Interviewer: The target is bacterial DNA-3-methyladenine glycosylase II.
Target sequence: MTLKETISPTPQIESLTPETFTHALRVLAHLDSDFASILEKFGPPPMWERERGFPTLLRIILEQQVSLAAARAVYVRLCEAIQPLTPENFLTLDDMQLRGVGFSRQKMLYCRELAQAITHGQLNLVQLETMDETTIRTELKRIKGIGDWTVDIYLLMALQRPDVFPKGDLGIAIALQKLKGLTTRPTPTQIEAIAQNWRPWRAVATRILWHYYLSALTANSKLKNF
Starting binder: MSEEQKELMKEYAKLLKEMKKEYEEAIEKDDAEEMLKIYKKYNKKLDDITDKLDLEELEEVSEEAKEFRSLYFMLNIKVEELEKKQ

In silico complex, binder last:
């Protein structure tokens, strides 16, 4: 153990593993028969894993307000322009080079703020992995252009945190309305109250609900032909 | 904030409201193709506006955009999964 490792990090919440994910699916299915029905009909949701680190956060920023195909095109061109994609290498690109790759003005600023925070030591993504959700959210949101949605995606898909619950998620609201036979779409407050029953596996419940909505929408849809 | 910037922010908010209305109609019909088409249509217009805005003045982006972003994001993930099986 080095002297750096004597620093006491905040309490760590363990990431999902295939074993704990399977356990959580089983627990949730026993708690809620609608979850059991989804798993029986459509199988388990994917974990939707993403790698950790700067390239992933940059990519999630690129995915804000655009299609994944558009964001991927920019990301691929960026990776062709610099290798490896590191905060330091990203900061070597000027405005004209980033515009040529396909960055909007907004996303150039956001990604530079992120890269600068990492390079200057204001944000340590490796250390961040040891922190609780509240601390991670606070630290990441210091970066201009990183809001709750970006943090939720990073926590859910990159860090695989087990109890993250995205507030105000329209897909979850629609899924719950259909599953519970509600005449009106549940409010965020009502959804949060329901979600308390899913602790400490709310990120797995989120995946089940997304999986349900996506599976139901694509079962008889032209999307099967993409 | 300049008058041009104020007008761009008003146009941005108006487009978000229109997009939300159309998107919710598509949701009620379970029309995943239409949801993707609506988002693509409006998000390009929104991106064109944000490219002209002072980003420091946009630090407080609309929660409505964040709401639609998650659903649209997951739909696109599903489309990519289906394409990989081709």
């Amino acid at each position: 153990m080095t002297l750096k490792e004597t620093i006491s990090p905040t309490p760590q919440i363990e990431s999902l593993t295939p074993e704990t994910f399977t356990h959580a699916l089983r627990v949730l299915a026993h708690l809620d028969s609608d979850f059991a029905s989804i798993l029986e009909k459509f199988g388990p949701p994917p974990m939707w894993e993403r790698e950790r680190g700067f390239p992933t956060l940059l990519r999630i920023i690129l995915e804000q307000q655009v299609s994944l195909a558009a964001a991927r095109a920019v990301y691929v061109r960026l990776c062709e322009a610099i290798q490896p994609l590191t905060p330091e290498n990203f900061l070597t690109l000027d405005d004209m080079q980033l515009r040529g790759v396909g960055f909007s003005r907004q996303k150039m600023l956001y990604c530079r703020e992120l890269a600068q925070a990492i390079t200057h030591g204001q944000l340590n993504l490796v250390q961040l992995e040891t922190m609780d959700e509240t601390t991670i959210r606070t630290e990441l949101k210091r970066i201009k252009g990183i809001g709750d949605w970006t943090v939720d995606i990073y926590l859910l898909m990159a860090l695989q945190r087990p109890d993250v619950f995205p507030k105000g998620d329209l897909g979850i609201a629609i899924a719950l309305q259909k599953l519970k036979g509600l005449t009106t779409r549940p409010t965020p407050t009502q959804i949060e109250a329901i979600a308390q029953n899913w602790r400490p596996w709310r990120a797995v419940a989120t995946r089940i609900l997304w999986h349900y909505y996506l599976s139901a929408l694509t079962a008889n849809s032209k999307l099967k032909n993409f | 904030m300049s008058e041009e910037q104020k007008e761009l922010m008003k146009e941005y908010a108006k487009l978000l409201k229109e997009m939300k209305k159309e998107y919710e109609e598509a949701i009620e019909k379970d029309d995943a193709e239409e949801m993707l088409k609506i988002y693509k249509k409006y998000n390009k217009k929104l991106d064109d506006i944000t490219d002209k805005l002072d980003l420091e003045e946009l630090e407080e982006v609309s929660e409505e955009a964040k709401e639609f972003r998650s659903l649209y994001f997951m739909l696109n993930i599903k489309v990519e999964e289906l394409e990989k099986k081709q």
Every structure and every outcome discussed here is computed, not measured. Would Phe68Asn + Lys78Arg make the binder better?

Designer: Both positions are on the binder's helix 3. In the baseline, Phe68 rests on the target's Leu170, and Lys78 lies along Leu214 and Thr218. Probably not; the mutant is predicted to be far worse, so the baseline stays. The model no longer places the binder with confidence, so there are no new contacts to read. Asparagine is smaller and polar, which likely suits Leu170 poorly, but the two mutations can't be separated.

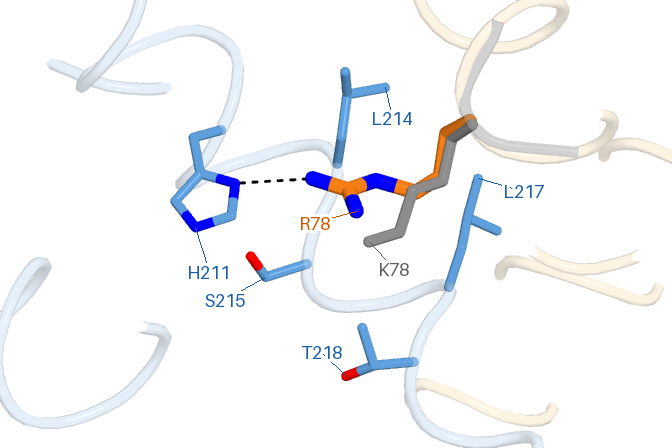
Lys78Arg on the binder, with target residues His211, Leu214, Ser215, Leu217 and Thr218; the old side chain is gray, the new one orange and the target blue. Dashes in these pictures mark polar contacts in a single prediction; only those that persist from model to model count as bonds in the text.

Interviewer: Does Arg69Gln + Met74Ile cost us anything in binding to the target?

Designer: Arg69, on helix 3, lies against the target's Trp149. Met74, further along, reaches Trp48, Met157, Trp210 and Leu214. No, the pair is predicted to gain binding, and this mutant becomes the baseline. Gln69 still covers Trp149, and now also meets Gln64 and Gln65, with a hydrogen bond to the backbone of Gln65. Ile74 keeps only Trp210 and Leu214. An uncharged amide probably fits this polar patch well, though the credit may be shared.

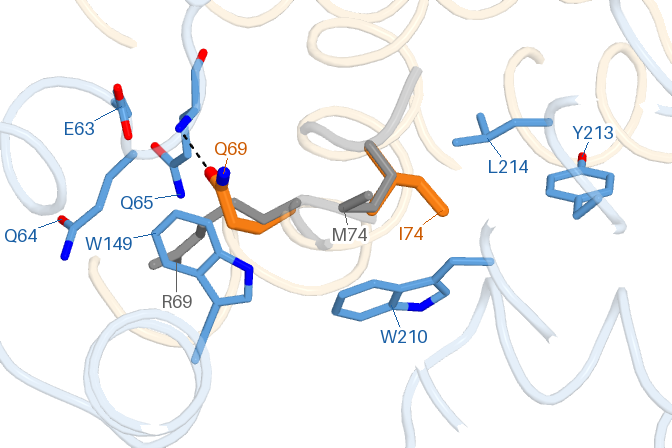
Arg69Gln and Met74Ile on the binder, near target residues Gln64, Gln65, Trp149, Trp210 and Leu214.

Interviewer: What does Tyr39Phe + Phe73Tyr do to the binder's affinity for the target?

Designer: Tyr39, on helix 2, sits against the target's Gln65. Phe73, on helix 3, fills a greasy spot formed by Leu68, Trp149, Ile153 and Met157, beside Glu63. The prediction is that it lowers affinity by a large margin, so the baseline stays. Phe39 loses its steady contact. Tyr73 keeps its neighbors and adds a hydrogen bond to Arg50, yet binder contacts with Arg99 and Arg105 vanish elsewhere. A hydroxyl in such a nonpolar setting may cost more than its new bond returns.

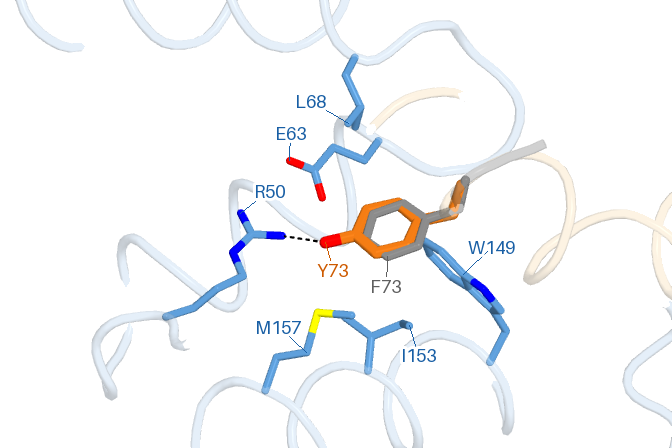
Phe73Tyr on the binder, with target residues Arg50, Glu63, Leu68, Trp149, Ile153 and Met157.

Interviewer: Would Tyr72Leu + Glu81Tyr make the binder better?

Designer: On helix 3, Tyr72 covers the target's Gln65, Val66 and Ser67, while Glu81 hydrogen-bonds to Trp48. Probably not; it looks far worse in the prediction, and the baseline is kept. Leu72 touches only Gln65, and Tyr81 makes no steady contact. Losing the polar link to Trp48 may matter, but the pair doesn't show which mutation does the harm.

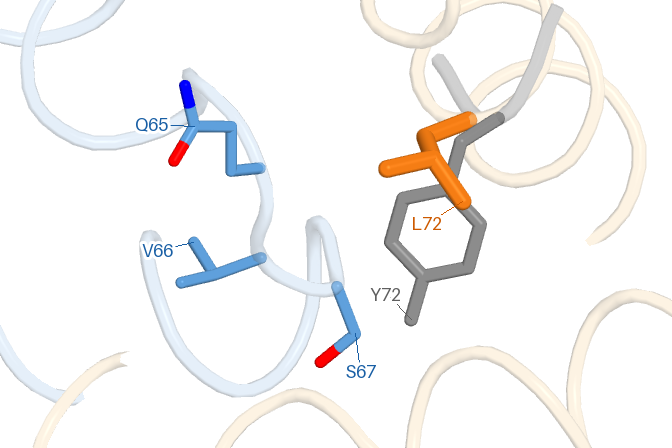
Tyr72Leu on the binder, with target residues Gln65, Val66 and Ser67.

Interviewer: Does Glu24Leu + Asp51Ser cost us anything in binding?

Designer: Glu24, on helix 1, forms a salt bridge with the target's Arg185. Asp51, at the end of helix 2, forms another with Arg99, and its backbone hydrogen-bonds to Arg105. Yes, a large loss of binding is predicted, and the baseline stands. The binder shifts in its pose: Leu24 now meets Ile174, and Ser51 just grazes Ser104. Two acidic partners for arginines are gone at once, which is a plausible cause.

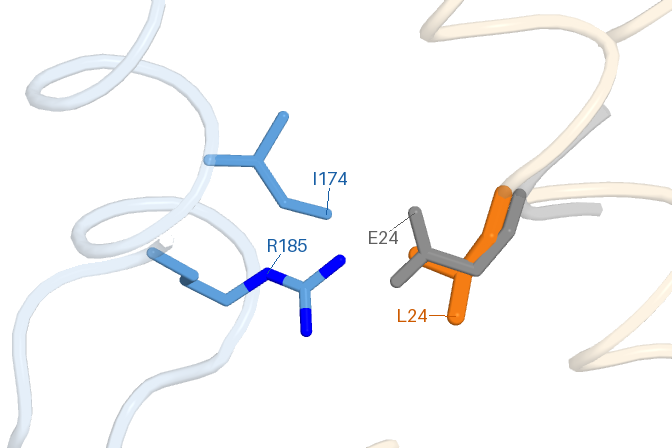
Glu24Leu on the binder, with target residues Ile174 and Arg185, the old binder laid onto the new pose.

Interviewer: What does Glu28Gln + Glu80Lys do to affinity?

Designer: Glu28, on helix 1, has no steady contact. Glu80, on helix 3, lies over the target's Leu68 and forms a salt bridge with Arg72. Affinity is predicted to fall sharply, so the baseline is unchanged. No trustworthy placement emerges, so the new contacts can't be described. Lys80 would put a positive charge near Arg72, and that repulsion is the likelier problem.

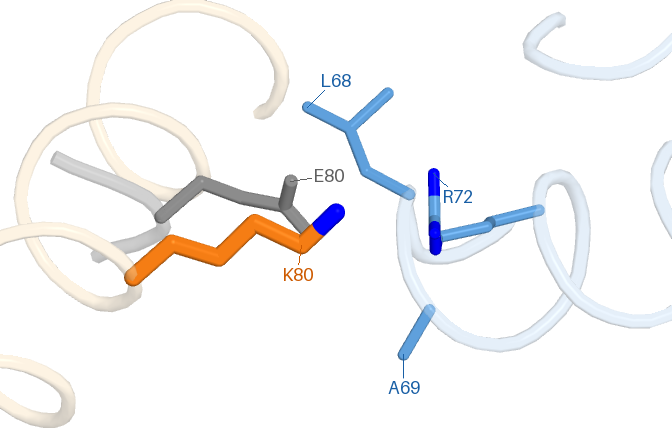
Glu80Lys on the binder, with target residues Leu68, Ala69 and Arg72.

Interviewer: Would Phe73Tyr + Ile74Val make the binder better?

Designer: Phe73 still fills its nonpolar spot against Leu68, Trp149, Ile153 and Met157, and Ile74 touches the target's Trp210 and Leu214. Probably not; it is predicted to be worse, and the baseline stays. Tyr73 again hydrogen-bonds to Arg50 but no longer touches Glu63, while Val74 keeps both of its neighbors. The added hydroxyl is again a reasonable suspect, with valine's smaller size as another.

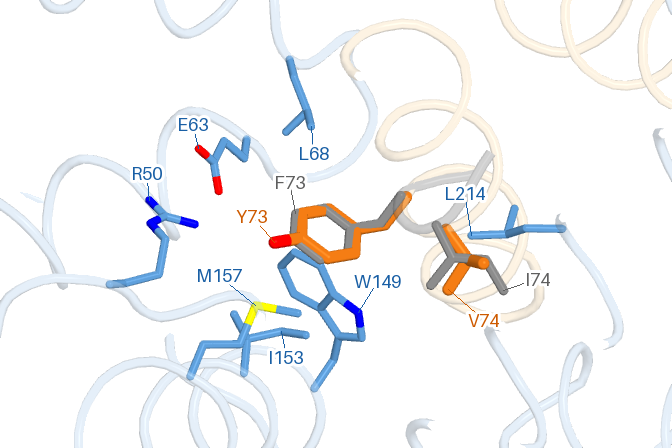
Phe73Tyr and Ile74Val on the binder, near target residues Arg50, Leu68, Trp149, Ile153, Met157 and Leu214.

Interviewer: Does Phe68Met + Phe73Asn cost us anything?

Designer: Phe68 rests on the target's Leu170, and Phe73 holds the greasy spot just described. Yes, binding is predicted to drop a great deal, and the baseline remains. The model can't settle on a pose, so it offers no contacts to compare. Asn73 is small and polar where the target is mostly nonpolar, which probably hurts; the part played by Met68 is unclear.

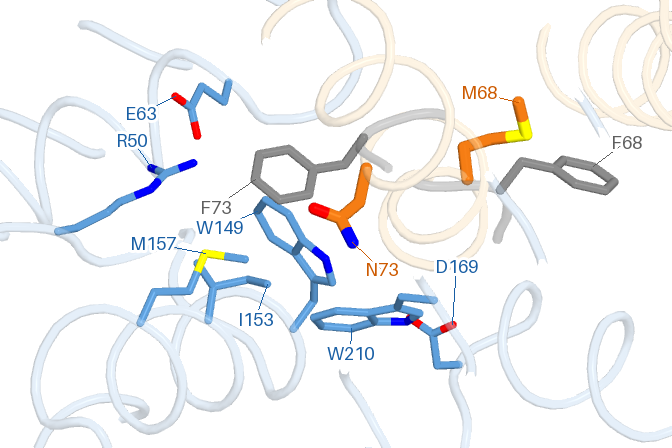
Phe68Met and Phe73Asn on the binder, with target residues including Trp149, Ile153, Met157 and Asp169.

Interviewer: What does Glu24Tyr + Leu58Met do to affinity?

Designer: Glu24 pairs with the target's Arg185, and Leu58, early in helix 3, touches Gln106. The pair is predicted to raise affinity, and this mutant becomes the baseline. Tyr24 gives up the salt bridge but lies against both Leu170 and Arg185; Met58 stays on Gln106. A broad aromatic ring can cover a nonpolar side chain and an arginine together, which may make up for the lost charge.

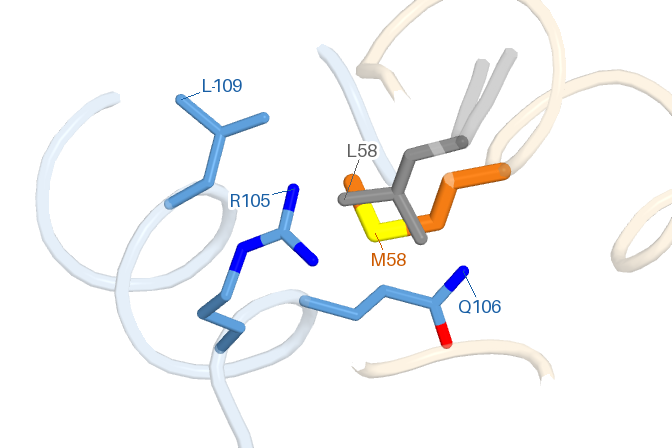
Leu58Met on the binder, with target residues Arg105, Gln106 and Leu109.

Interviewer: Would Asp30Met + Glu81Leu make the binder better?

Designer: Asp30, in the loop after helix 1, forms a salt bridge with the target's Lys178, and Glu81 hydrogen-bonds to Trp48. Probably not; the prediction is far worse, and the baseline holds. Met30 leans on Lys178, Tyr213 and Ala216, while Leu81 has no steady contact. Both mutations swap an acid for a nonpolar side chain, and the lost polar links likely outweigh the added packing.

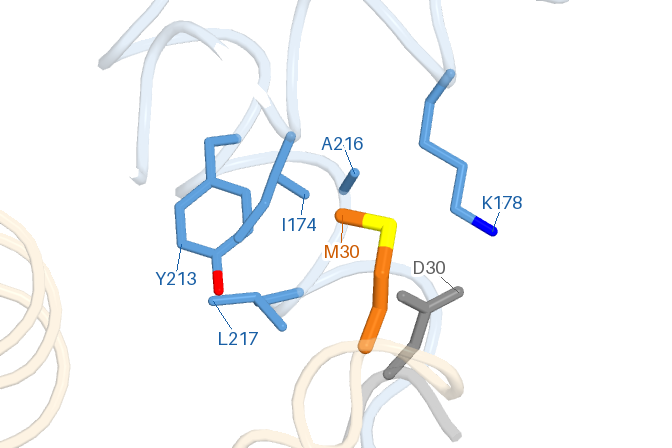
Asp30Met on the binder, with target residues Ile174, Lys178, Tyr213, Ala216 and Leu217.

Interviewer: Does Asp47Glu + Glu83Lys cost us anything?

Designer: Neither Asp47, on helix 2, nor Glu83, near the end of helix 3, has a steady contact in the baseline. No, the pair is predicted to gain binding, and it becomes the baseline. Glu47 now reaches the target's Ser104, and Lys83 hydrogen-bonds to the backbone of Phe226. Longer side chains at idle edge positions probably help, though the share of each is unknown.

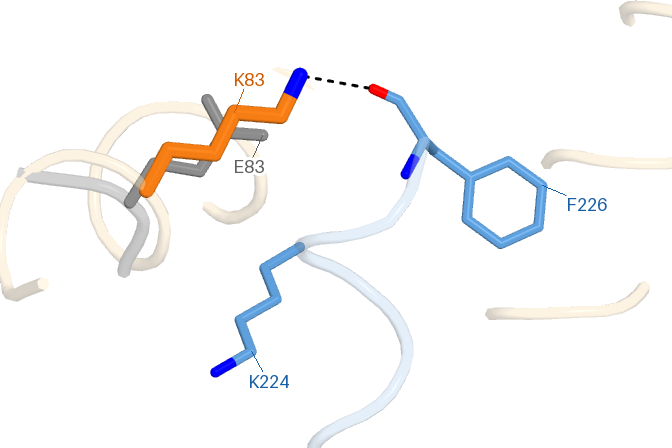
Glu83Lys on the binder, with target residues Lys224 and Phe226.

Interviewer: What does Ser62Gln + Asn76Gly do to affinity?

Designer: Both are on helix 3. Ser62 hydrogen-bonds to the target's Gln106, and Asn76 sits against Ser67 and Leu68. Affinity is predicted to fall, so the baseline stays. Gln62 keeps its hydrogen bond and adds packing on Gln106, while Gly76 has only a faint touch on Leu68. Glycine removes a side chain and can loosen a helix, but the contacts don't settle the cause.

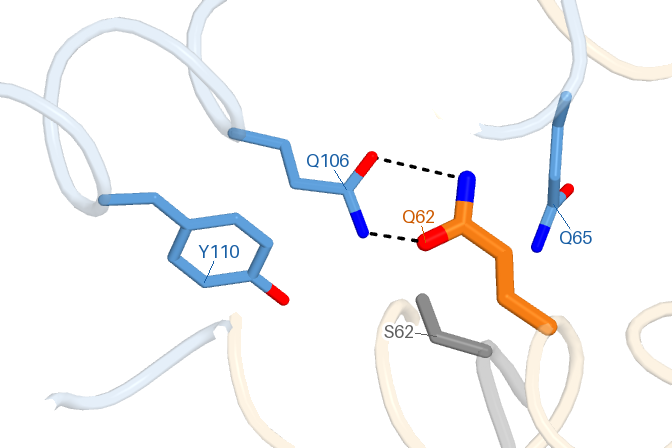
Ser62Gln on the binder, with target residues Gln65, Gln106 and Tyr110.

Interviewer: Would Ile49Val + Lys78His make the binder better?

Designer: Ile49, on helix 2, touches nothing steadily, and Lys78 lies along the target's Leu214 and Leu223. Probably not; it is predicted to be worse, and the baseline stays. Val49 is equally idle. His78 gains hydrogen bonds to Thr218 and the backbone of Leu214 but loses Leu223. The contacts don't clearly explain the drop.

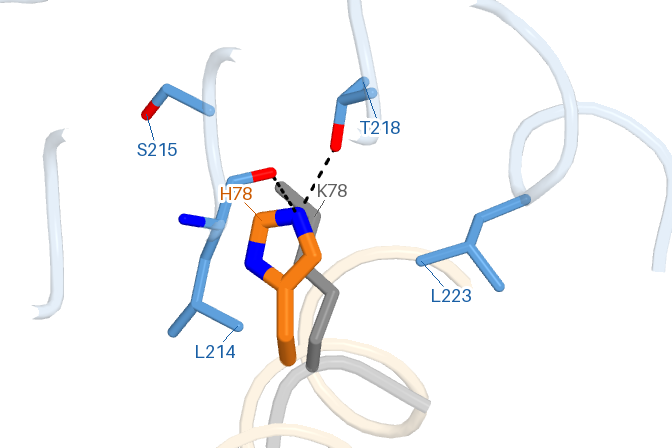
Lys78His on the binder, with target residues Leu214, Ser215, Thr218 and Leu223.

Interviewer: Does Tyr72Ser + Asn76Gly cost us anything?

Designer: Tyr72 covers the target's Gln65, Val66 and Ser67, and Asn76 touches Ser67 and Leu68. No real cost is predicted; binding holds about level, and the baseline is kept. Ser72 makes no steady contact and Gly76 hardly any. Tyr39 moves onto Val66 and hydrogen-bonds to the backbone of Gln65, which may compensate.

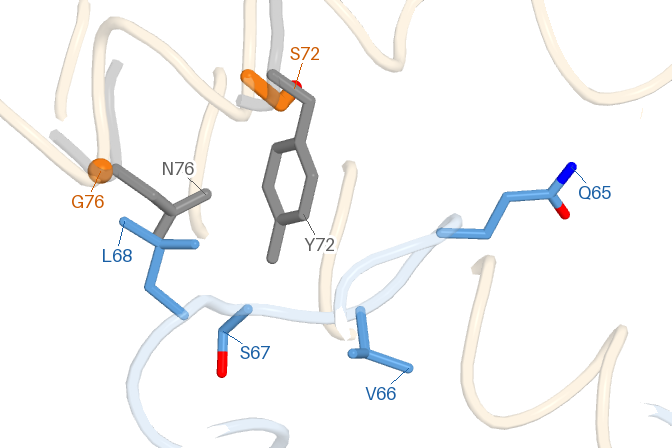
Tyr72Ser and Asn76Gly on the binder, with target residues Gln65, Val66, Ser67 and Leu68.

Interviewer: What does Met58Ala + Gln69Glu do to affinity?

Designer: Met58 touches the target's Gln106. Gln69 lies on Gln64 and Trp149 and hydrogen-bonds to Gln65, both side chain and backbone. Nothing meaningful is predicted; affinity holds steady, and the baseline stays. Ala58 still meets Gln106, now with a backbone hydrogen bond, and Glu69 loses its hydrogen bonds but keeps its packing. That retained packing may be why little changes.

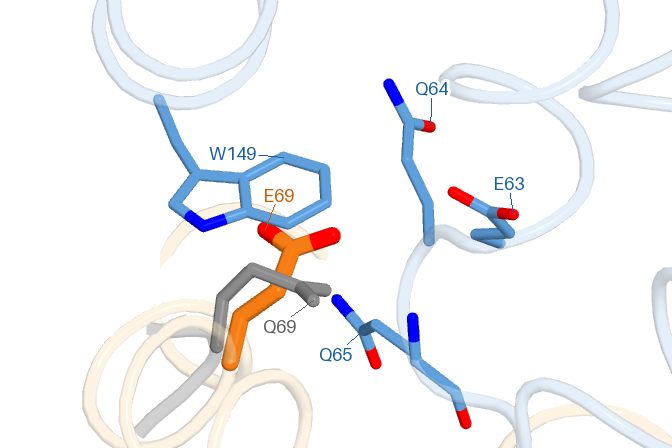
Gln69Glu on the binder, with target residues Glu63, Gln64, Gln65 and Trp149.

Interviewer: So which design comes out on top?

Designer: The one carrying Glu24Tyr, Asp47Glu, Leu58Met, Arg69Gln, Met74Ile and Glu83Lys. It is predicted to be far better than the start.
Best design: MSEEQKELMKEYAKLLKEMKKEYYEAIEKDDAEEMLKIYKKYNKKLEDITDKLDLEEMEEVSEEAKEFQSLYFILNIKVEELKKKQ

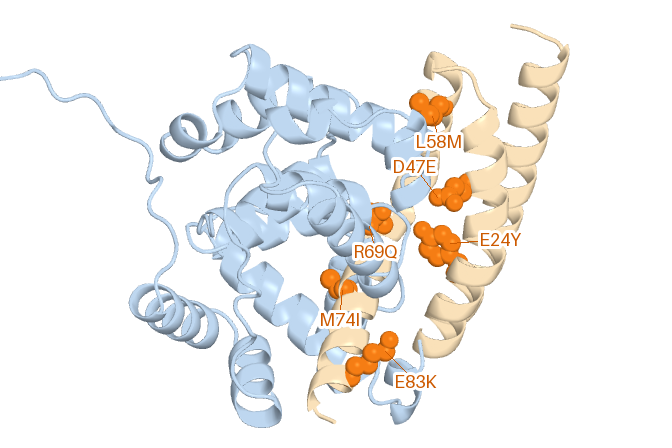
The whole complex, target pale blue and binder pale orange, with side chains that differ from the start as orange spheres.

Interviewer: What does this target want from a binder?

Designer: The predictions favor a nonpolar helix 3 core. Phe73 belongs against Leu68, Trp149, Ile153 and Met157; tyrosine and asparagine there both appear only in losing mutants. Phe68 and Leu71 cover Leu170, and Ile74 meets Trp210, Tyr213 and Leu214.

Around that core, polar residues need matching partners: Asp30 with Lys178, Glu80 with Arg72, Glu81 with Trp48, Gln69 with Gln65. Avoid a positive charge at 80 and nonpolar replacements at 30 or 81, though each was tried only alongside another mutation. Position 24 seems to favor a broad aromatic over leucine, and Lys78 is best left alone, since arginine and histidine both sit in losing pairs.

Some positions look forgiving: Met58 with Gln69, and Tyr72 with Asn76, change together at little predicted cost. At the edges, a longer side chain that finds a partner, like Lys83 at Phe226, may be worth trying.